# Side-chain swaps in a minibinder against IscA

Target, the iron-binding protein IscA from Pseudomonadota: MTVKLTESAAHRVASYLQKRGHGVGLRVGVKKTGCSGYAYQLDYADQVEDGDVVFEDRGVKLIVDNSSLPFVDGTEVDFVKDGLNEAFRFRNPNAKGECGCGESFNV

Starting binder, 67 residues: SPRREFMRLMLKFFGLDEDEALNDPAVRKRAIRHLDAAMRHLGPYQPEERRDDFEFAREVLEAAARQ

This is the structural model for those sequences.
């Protein structure tokens, strides 16, 4: 079981936490949207809580609440610059012939 | 089994107990609805093998409805 970062995403997280001066990594989770929707959620984390599972990739901690784990396991987080826009995105790591289309986050 | 454990964790995320989902038709219907929603909204970002875990959970719940 693993959650991964691209080099771009890892660099962005490390740079942000260094400038911020605190924080332990990137929290990766799932949230309910409306009555019957779900979406991935990204936050910078200040601490690891009881029940969290911690992955490490490219020198960055990825913190996942245990209850979110089945939905987060196997995903990859990217950081993409598109003109003036910068956002984290989830990529499909096993997509064949398709780009890594994903949720965009300004974290 | 790993697939059964994933089912339990997914139901827990939905706020549902596995035994209740298997034995109570109202809870089972809600569990299936949540599984379908999660697969629709999150599935495109997940590895293909994760689909098998969703399908397994859905099948177990549907089989319980027939029993």
């Amino acid at each position: 079981m693993t959650v991964k970062l691209t080099e771009s995403a890892a660099h962005r997280v490390a740079s942000y936490l260094q400038k911020r001066g605190h924080g332990v990594g990137l929290r990766v989770g799932v949230k309910k949207t409306g009555c019957s929707g779900y979406a991935y959620q990204l936050d910078y984390a200040d601490q690891v809580e009881d029940g969290d599972v911690v992955f490490e990739d490219r020198g960055v901690k990825l913190i996942v609440d245990n209850s979110s784990l089945p939905f987060v396991d196997g995903t990859e987080v990217d950081f993409v610059k598109d003109g003036l826009n910068e956002a984290f995105r989830f990529r499909n790591p096993n997509a064949k012939g398709e780009c890594g289309c994903g949720e965009s986050f300004n974290v | 089994s790993p697939r059964r454990e994933f089912m339990r964790l997914m139901l827990k995320f939905f706020g549902l107990d596995e035994d209740e989902a298997l034995n109570d038709p109202a809870v089972r219907k809600r569990a299936i609805r949540h599984l379908d929603a999660a697969m629709r909204h999150l599935g495109p970002y997940q590895p293909e093998e994760r689909r098998d875990d969703f399908e397994f959970a859905r099948e177990v719940l549907e089989a319980a409805a027939r029993q």

The site centered on target Tyr38, Tyr40, Pro70 and Phe71, with Asp73 at its edge. The binder covered it with helices 1, 3 and 4 and the loop before helix 4. All structures and binding effects described here were computed, not measured.

Each candidate carried swaps in the binder and was compared with the baseline, the best design up to that point. Swaps were carried forward only where stated.

## 1. Phe6Ala/Arg50Asn

Binder Phe6, in helix 1, touched target Met1. Binder Arg50, in helix 4, formed a salt bridge with target Asp73 and a hydrogen bond to the target Pro70 backbone. With both swaps applied, predicted binding was greatly reduced. No reliable complex emerged, so the effects of shortening either side chain could not be traced.

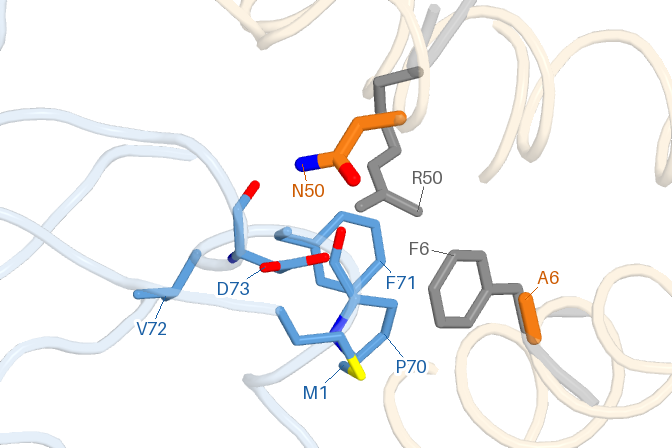
Phe6Ala/Arg50Asn overlaid on the baseline pose near target Met1, Pro70 and Asp73, with old side chains gray, new ones orange and target residues blue. Each close-up shows one of several predicted models, with close polar atoms joined by dashes; the description keeps to bonds found in a majority of the models.

## 2. Gln46Leu/Arg50Asn

Binder loop residue Gln46 hydrogen-bonded to target Tyr40 and the Phe71 backbone, while binder Arg50 paired with target Asp73. For this variant, modelled binding deteriorated sharply. Its placement was uncertain, leaving lost polar contacts as only a possible cause in this background.

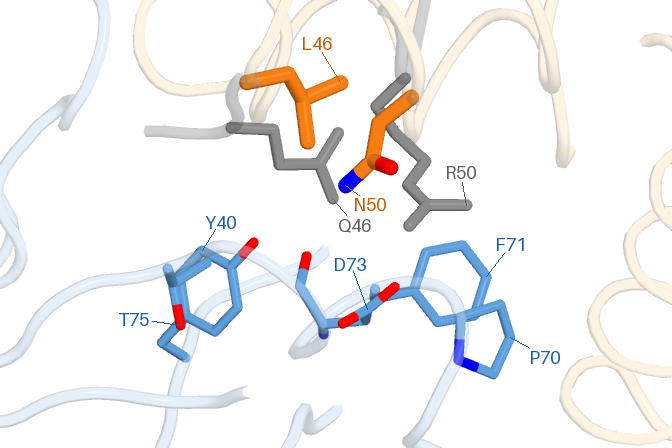
Gln46Leu/Arg50Asn overlaid on the baseline pose near target Tyr40, Phe71 and Asp73.

## 3. Ala21Val/Phe54Ile

Binder Ala21, in helix 2, had no lasting target contact, whereas Phe54, in helix 4, rested against target Phe71. The pair was evaluated, and the computed call was unfavorable. No dependable pose resulted, though losing an aromatic partner for target Phe71 may have contributed.

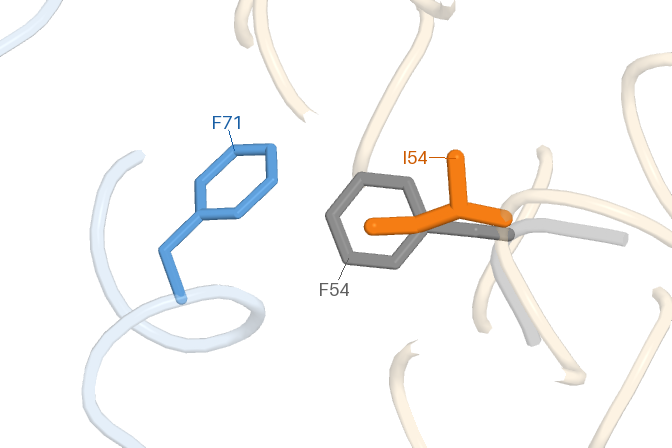
Phe54Ile beside target Phe71.

## 4. His34Glu/Arg50Asn

Binder His34, in helix 3, hydrogen-bonded to target Tyr38, and binder Arg50 engaged target Pro70 and Asp73. This form was predicted to perform far better than the baseline, and both swaps were carried forward.

Binder Glu34 kept the hydrogen bond and added a salt bridge to target Lys32. Binder Asn50 bonded to the target Asp73 backbone, and binder Leu9 gained contact with target Asn66 and Ser67. The new charge pair plausibly helped, although neither swap was tested alone.

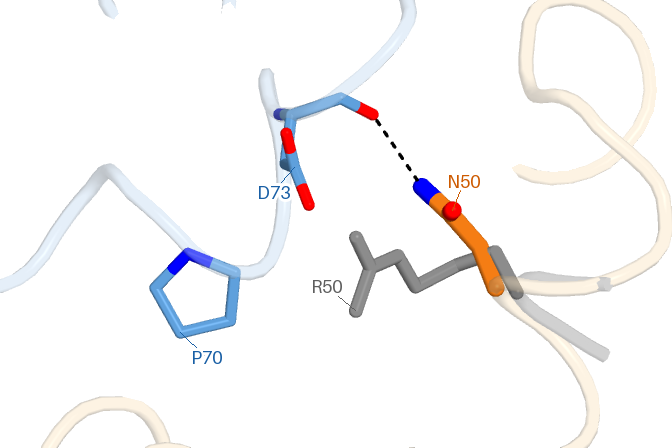
Arg50Asn beside target Pro70 and Asp73.

## 5. Phe6Ile/Tyr45Trp

Binder Phe6 touched target Met1 and Pro70, and binder loop residue Tyr45 lay against target Tyr40 and Phe90. With these swaps applied, expected binding was much reduced. Ile6 retained only target Pro70, and Trp45 traded both aromatic partners for target Cys101, suggesting that the larger ring fitted poorly.

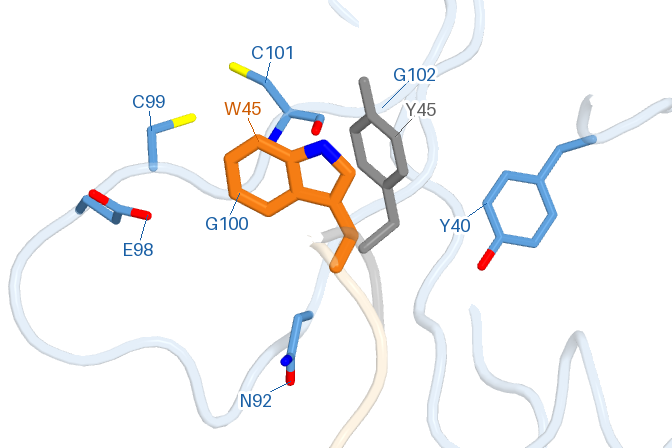
Tyr45Trp near target Tyr40, Asn92 and Cys101.

## 6. Phe6Ala/Gln46Leu

Binder Phe6 contacted target Met1 and Pro70, while binder Gln46 hydrogen-bonded to target Tyr40, Phe71 and Asn92. For this variant, predicted binding improved, and it became the baseline.

Ala6 still touched target Pro70, and Leu46 kept only its backbone bond to target Asn92. Binder Tyr45, Pro47 and Asn50 gained contacts with target Thr75, Pro93 and Asp73, respectively, so the loop may have settled more closely. Both swaps had appeared in poorer candidates carrying binder His34, suggesting that context mattered.

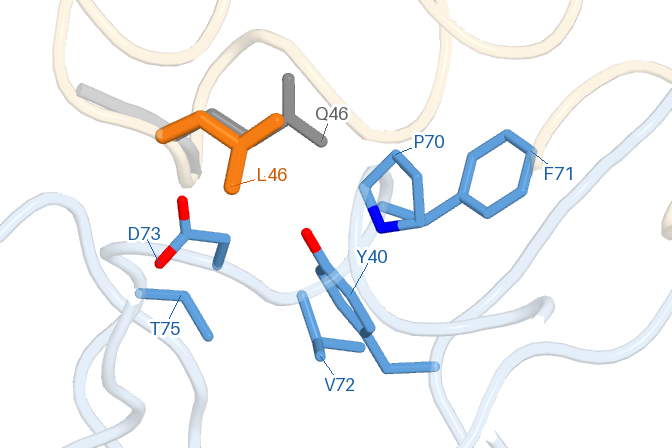
Gln46Leu near target Tyr40, Phe71 and Thr75.

## 7. Phe13Pro/Asn50Arg

Binder Phe13, in helix 1, nestled among target Val30, Tyr38, Ser67 and Phe71, and binder Asn50 hydrogen-bonded to target Asp73. In the model, this form performed far worse than the baseline and had no clear placement. Proline probably both removed aromatic packing and disturbed the helix.

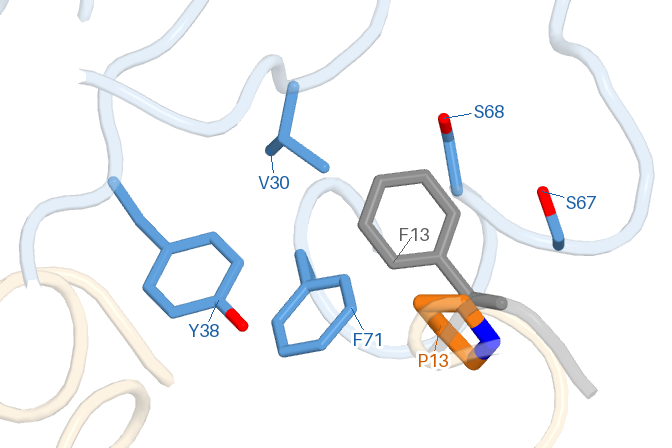
Phe13Pro among target Val30, Tyr38, Ser67 and Phe71.

## 8. Ala37Asn/Glu49Gln

Binder Ala37, in helix 3, touched target Tyr38, while binder Glu49, in helix 4, grazed target Asn94. The computed call on this pair was strongly unfavorable. Asn37 additionally reached target Ser36, and Gln49 made no stable contact. Binder Asn50 gained a bond to the target Pro70 backbone, but bonds to target Thr75 and the Asp73 side chain disappeared, possibly reflecting a shifted fit.

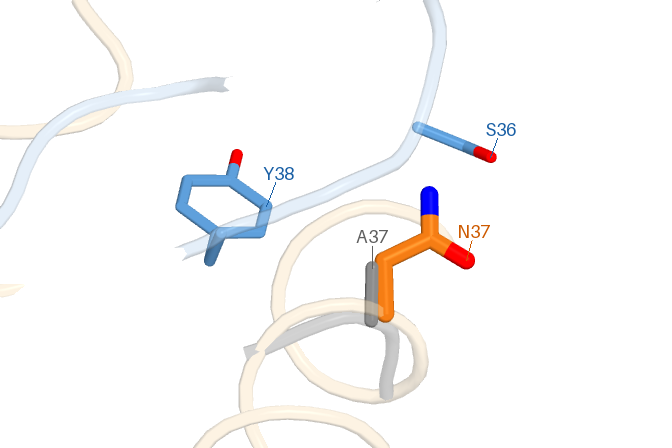
Ala37Asn beside target Ser36 and Tyr38.

## 9. Lys12Leu/Asn50Arg

Binder Lys12, in helix 1, lay against target Ser67, and binder Asn50 bonded to target Asp73. With both swaps applied, predicted binding fell steeply. There was no trustworthy pose to explain the loss.

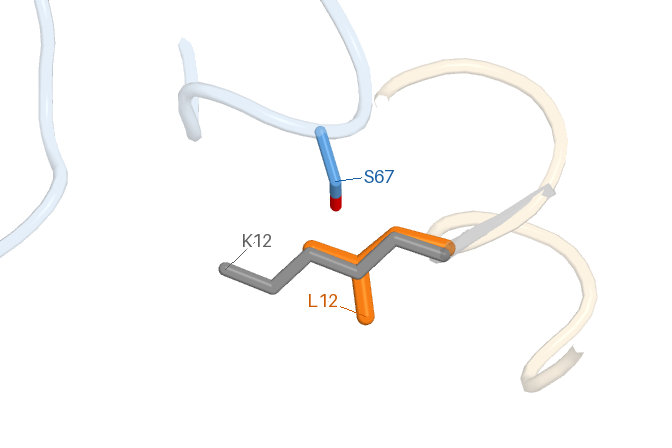
Lys12Leu overlaid on the baseline pose beside target Ser67.

## 10. His41Val/Tyr45Glu

Binder His41, in helix 3, covered target Gly37 and Tyr38, while binder Tyr45 contacted target Tyr40, Thr75, Phe90 and Arg91. For this variant, modelled binding deteriorated severely. Val41 lost target Gly37, and Glu45 exchanged target Thr75 and Phe90 for bonds to the Asn92 and Gly102 backbones. These polar contacts apparently could not replace the lost packing.

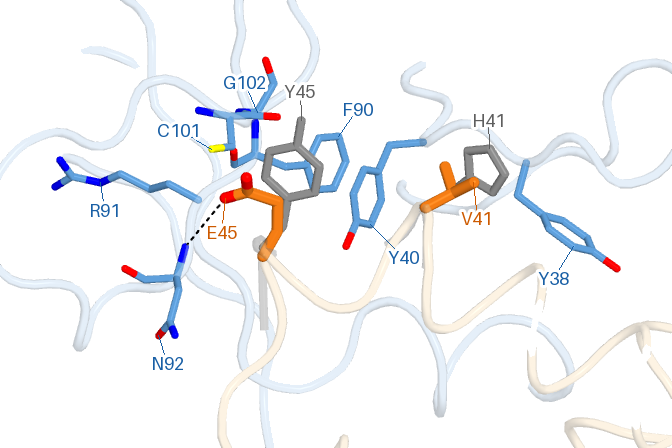
His41Val/Tyr45Glu near target Tyr38, Tyr40, Phe90 and Asn92.

## 11. Phe13Pro/Ala37Glu

Binder Phe13 and Ala37 both touched target Tyr38, with the former also reaching target Val30, Ser67 and Phe71. On evaluation, the prediction was strongly unfavorable. No credible complex formed, again consistent with proline disrupting helix 1, although the glutamate may have contributed.

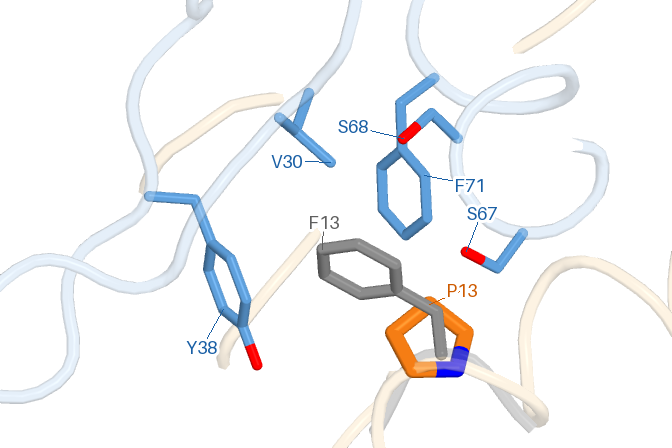
Phe13Pro near target Val30, Tyr38 and Phe71.

## 12. Phe13Trp/Tyr45Ser

Binder Phe13 faced target Tyr38 and Phe71, and binder Tyr45 faced target Tyr40 and Phe90. This form was predicted to perform worse than the baseline. Trp13 added target Lys31 and Ser68, and Ser45 bonded to the target backbone. These gains were perhaps outweighed by lost contacts with target Pro93 and Asp73, and by repulsion between binder Arg30 and target Lys32.

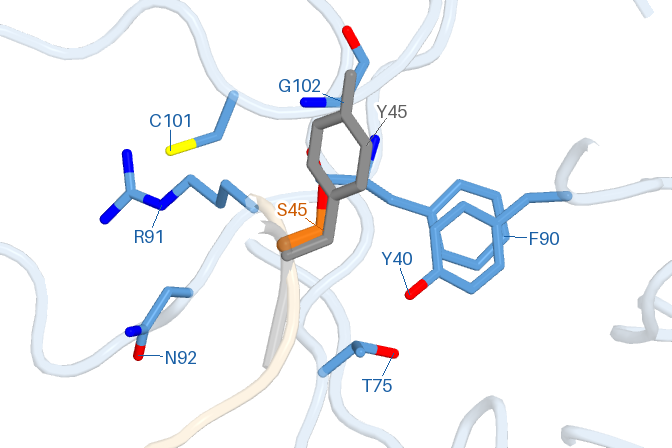
Tyr45Ser near target Tyr40, Phe90, Asn92 and Gly102.

## 13. Phe14Met/Leu42Val

Binder Phe14, in helix 1, touched target Tyr38 and Phe71. Binder Leu42, in helix 3, spanned both, plus target Val30, Ala39 and Tyr40. With these swaps applied, expected binding was roughly maintained, and the baseline stayed. Met14 kept only target Phe71 and Val42 only target Tyr40, while binder Phe13 gained target Lys31. Staying hydrophobic may have sufficed.

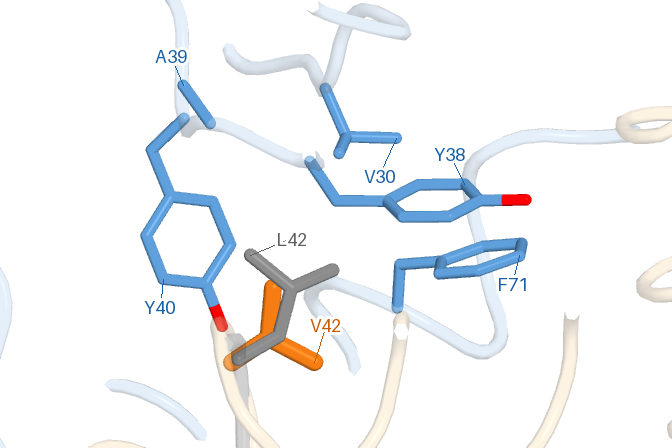
Leu42Val near target Val30, Tyr38, Tyr40 and Phe71.

## 14. Phe13Ser/Tyr45Met

Binder Phe13 sat against target Tyr38 and Phe71, and binder Tyr45 against target Tyr40 and Phe90. For this variant, computed binding deteriorated greatly. The binder adopted a different pose, with Ser13 at target Arg27, Asp43 and Asp46, and Met45 at target Arg12, Phe79 and Phe88. Removing both rings likely released it from the original site.

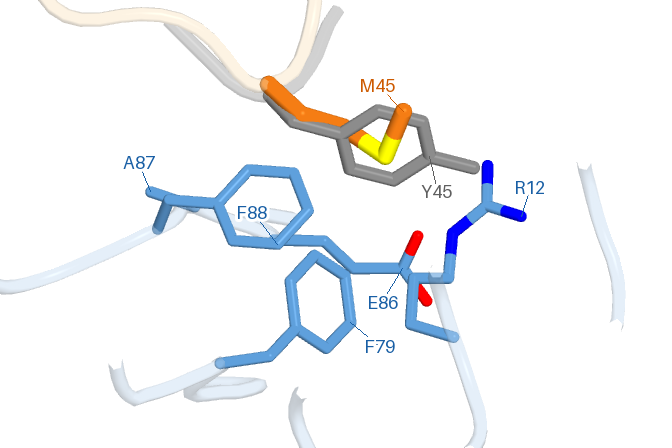
Tyr45Met near target Arg12, Phe79 and Phe88, with the baseline binder overlaid on the candidate's pose.

## 15. Leu42Trp/Pro47Gln

Binder Leu42 lay amid target Val30, Tyr38, Tyr40 and Phe71, and binder loop residue Pro47 touched target Gly74 and Pro93. The computed call was strongly unfavorable. With no reliable placement, crowding by tryptophan and a loosened loop remained conjectures.

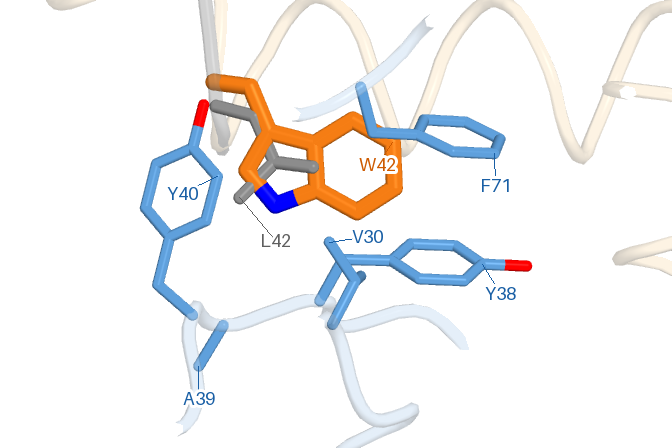
Leu42Trp overlaid on the baseline pose near target Val30, Tyr38, Tyr40 and Phe71.

## 16. Ala38Ser/Asn50Asp

Binder Ala38, in helix 3, contacted target Tyr38 and Phe71, and binder Asn50 bonded to target Asp73. In the model, this form performed far worse than the baseline. Its pose was unresolved, but a hydroxyl among aromatic rings and an acid beside another acid could both have been costly.

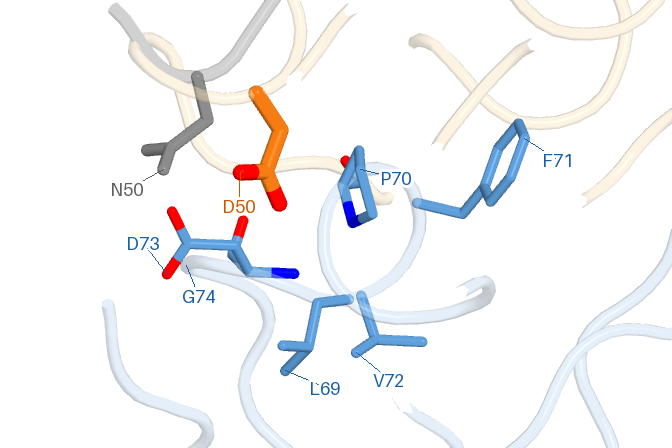
Asn50Asp overlaid on the baseline pose near target Pro70, Asp73 and Gly74.

## 17. Met10Phe/His41Phe

Binder Met10, in helix 1, touched target Pro70 and Phe71, and binder His41 touched target Gly37 and Tyr38. With both swaps applied, predicted binding was greatly reduced. Both phenylalanines kept the same partners, so the contacts did not explain the result.

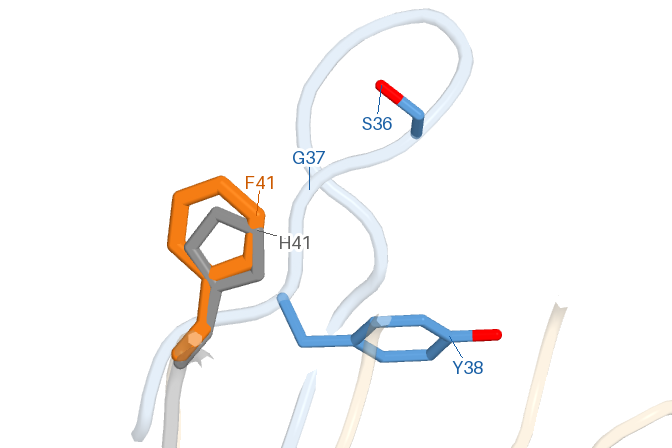
His41Phe beside target Ser36, Gly37 and Tyr38.

## 18. Glu34Asp/Ala38Val

Binder Glu34 engaged target Lys32 and Tyr38, and binder Ala38 touched target Tyr38 and Phe71. For this variant, modelled binding deteriorated. Asp34 kept the hydrogen bond but lost the salt bridge, probably through shorter reach. Val38 kept its partners, but its bulk may explain why binder Leu42 lost target Phe71 and binder Asn50 lost a bond to target Asp73.

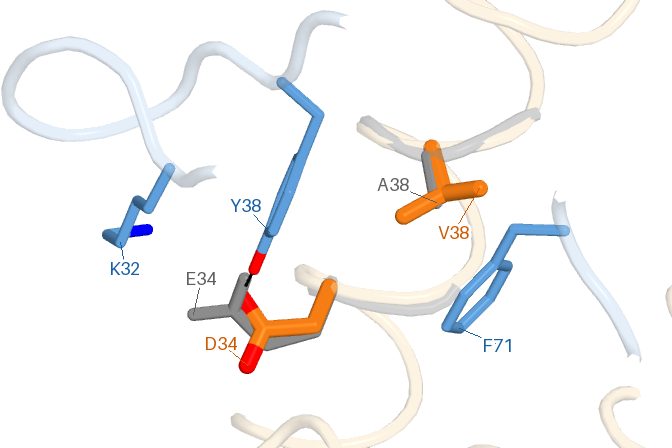
Glu34Asp/Ala38Val near target Lys32, Tyr38 and Phe71.

## 19. Leu42Ile/Asn50Arg

Binder Leu42 spanned target Val30, Tyr38, Ala39, Tyr40 and Phe71, and binder Asn50 bonded to target Asp73. The computed call was neutral, and the baseline stayed. Ile42 lost target Val30 and Phe71, and Arg50 rested against target Met1 and Asp73. New contacts from binder Tyr45 and Leu46 to target Glu103 and Phe71, respectively, may have compensated.

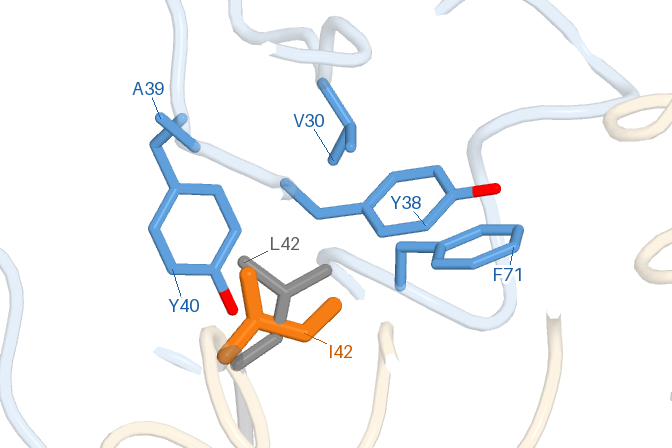
Leu42Ile near target Val30, Tyr38, Tyr40 and Phe71.

## The best design and what the target favors

Candidate 6 ranked best overall: SPRREAMRLMLKFFGLDEDEALNDPAVRKRAIRELDAAMRHLGPYLPEENRDDFEFAREVLEAAARQ

It carried Phe6Ala/His34Glu/Gln46Leu/Arg50Asn and was predicted to bind far better than the start, with a confidently modelled interface.

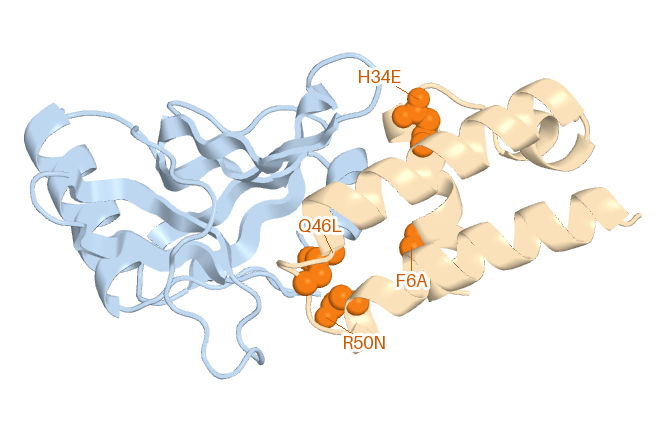
The final complex, with the target pale blue, the binder pale orange and the Phe6Ala/His34Glu/Gln46Leu/Arg50Asn side chains as orange spheres.

The predictions favored a hydrophobic face over target Tyr38 and Phe71, built from binder Met10, Phe13, Phe14, Leu42 and Phe54, with histidine at 41 and small alanines at 37 and 38. In the loop, they favored binder Tyr45 against target Tyr40 and Phe90, followed by Leu46 and Pro47. At the edges, they favored binder Glu34 reaching target Lys32 and binder Asn50 bonding to target Asp73.

Binder Met14 with Val42, or Ile42 with Arg50, was tolerated. Because swaps came in pairs, preferences at single positions remained inferences. Within that limit, the predictions argued against proline at binder position 13, replacing the tyrosine at 45, tryptophan at 42, larger or polar residues at 37 and 38, a shorter acid at 34 and a negative charge at 50.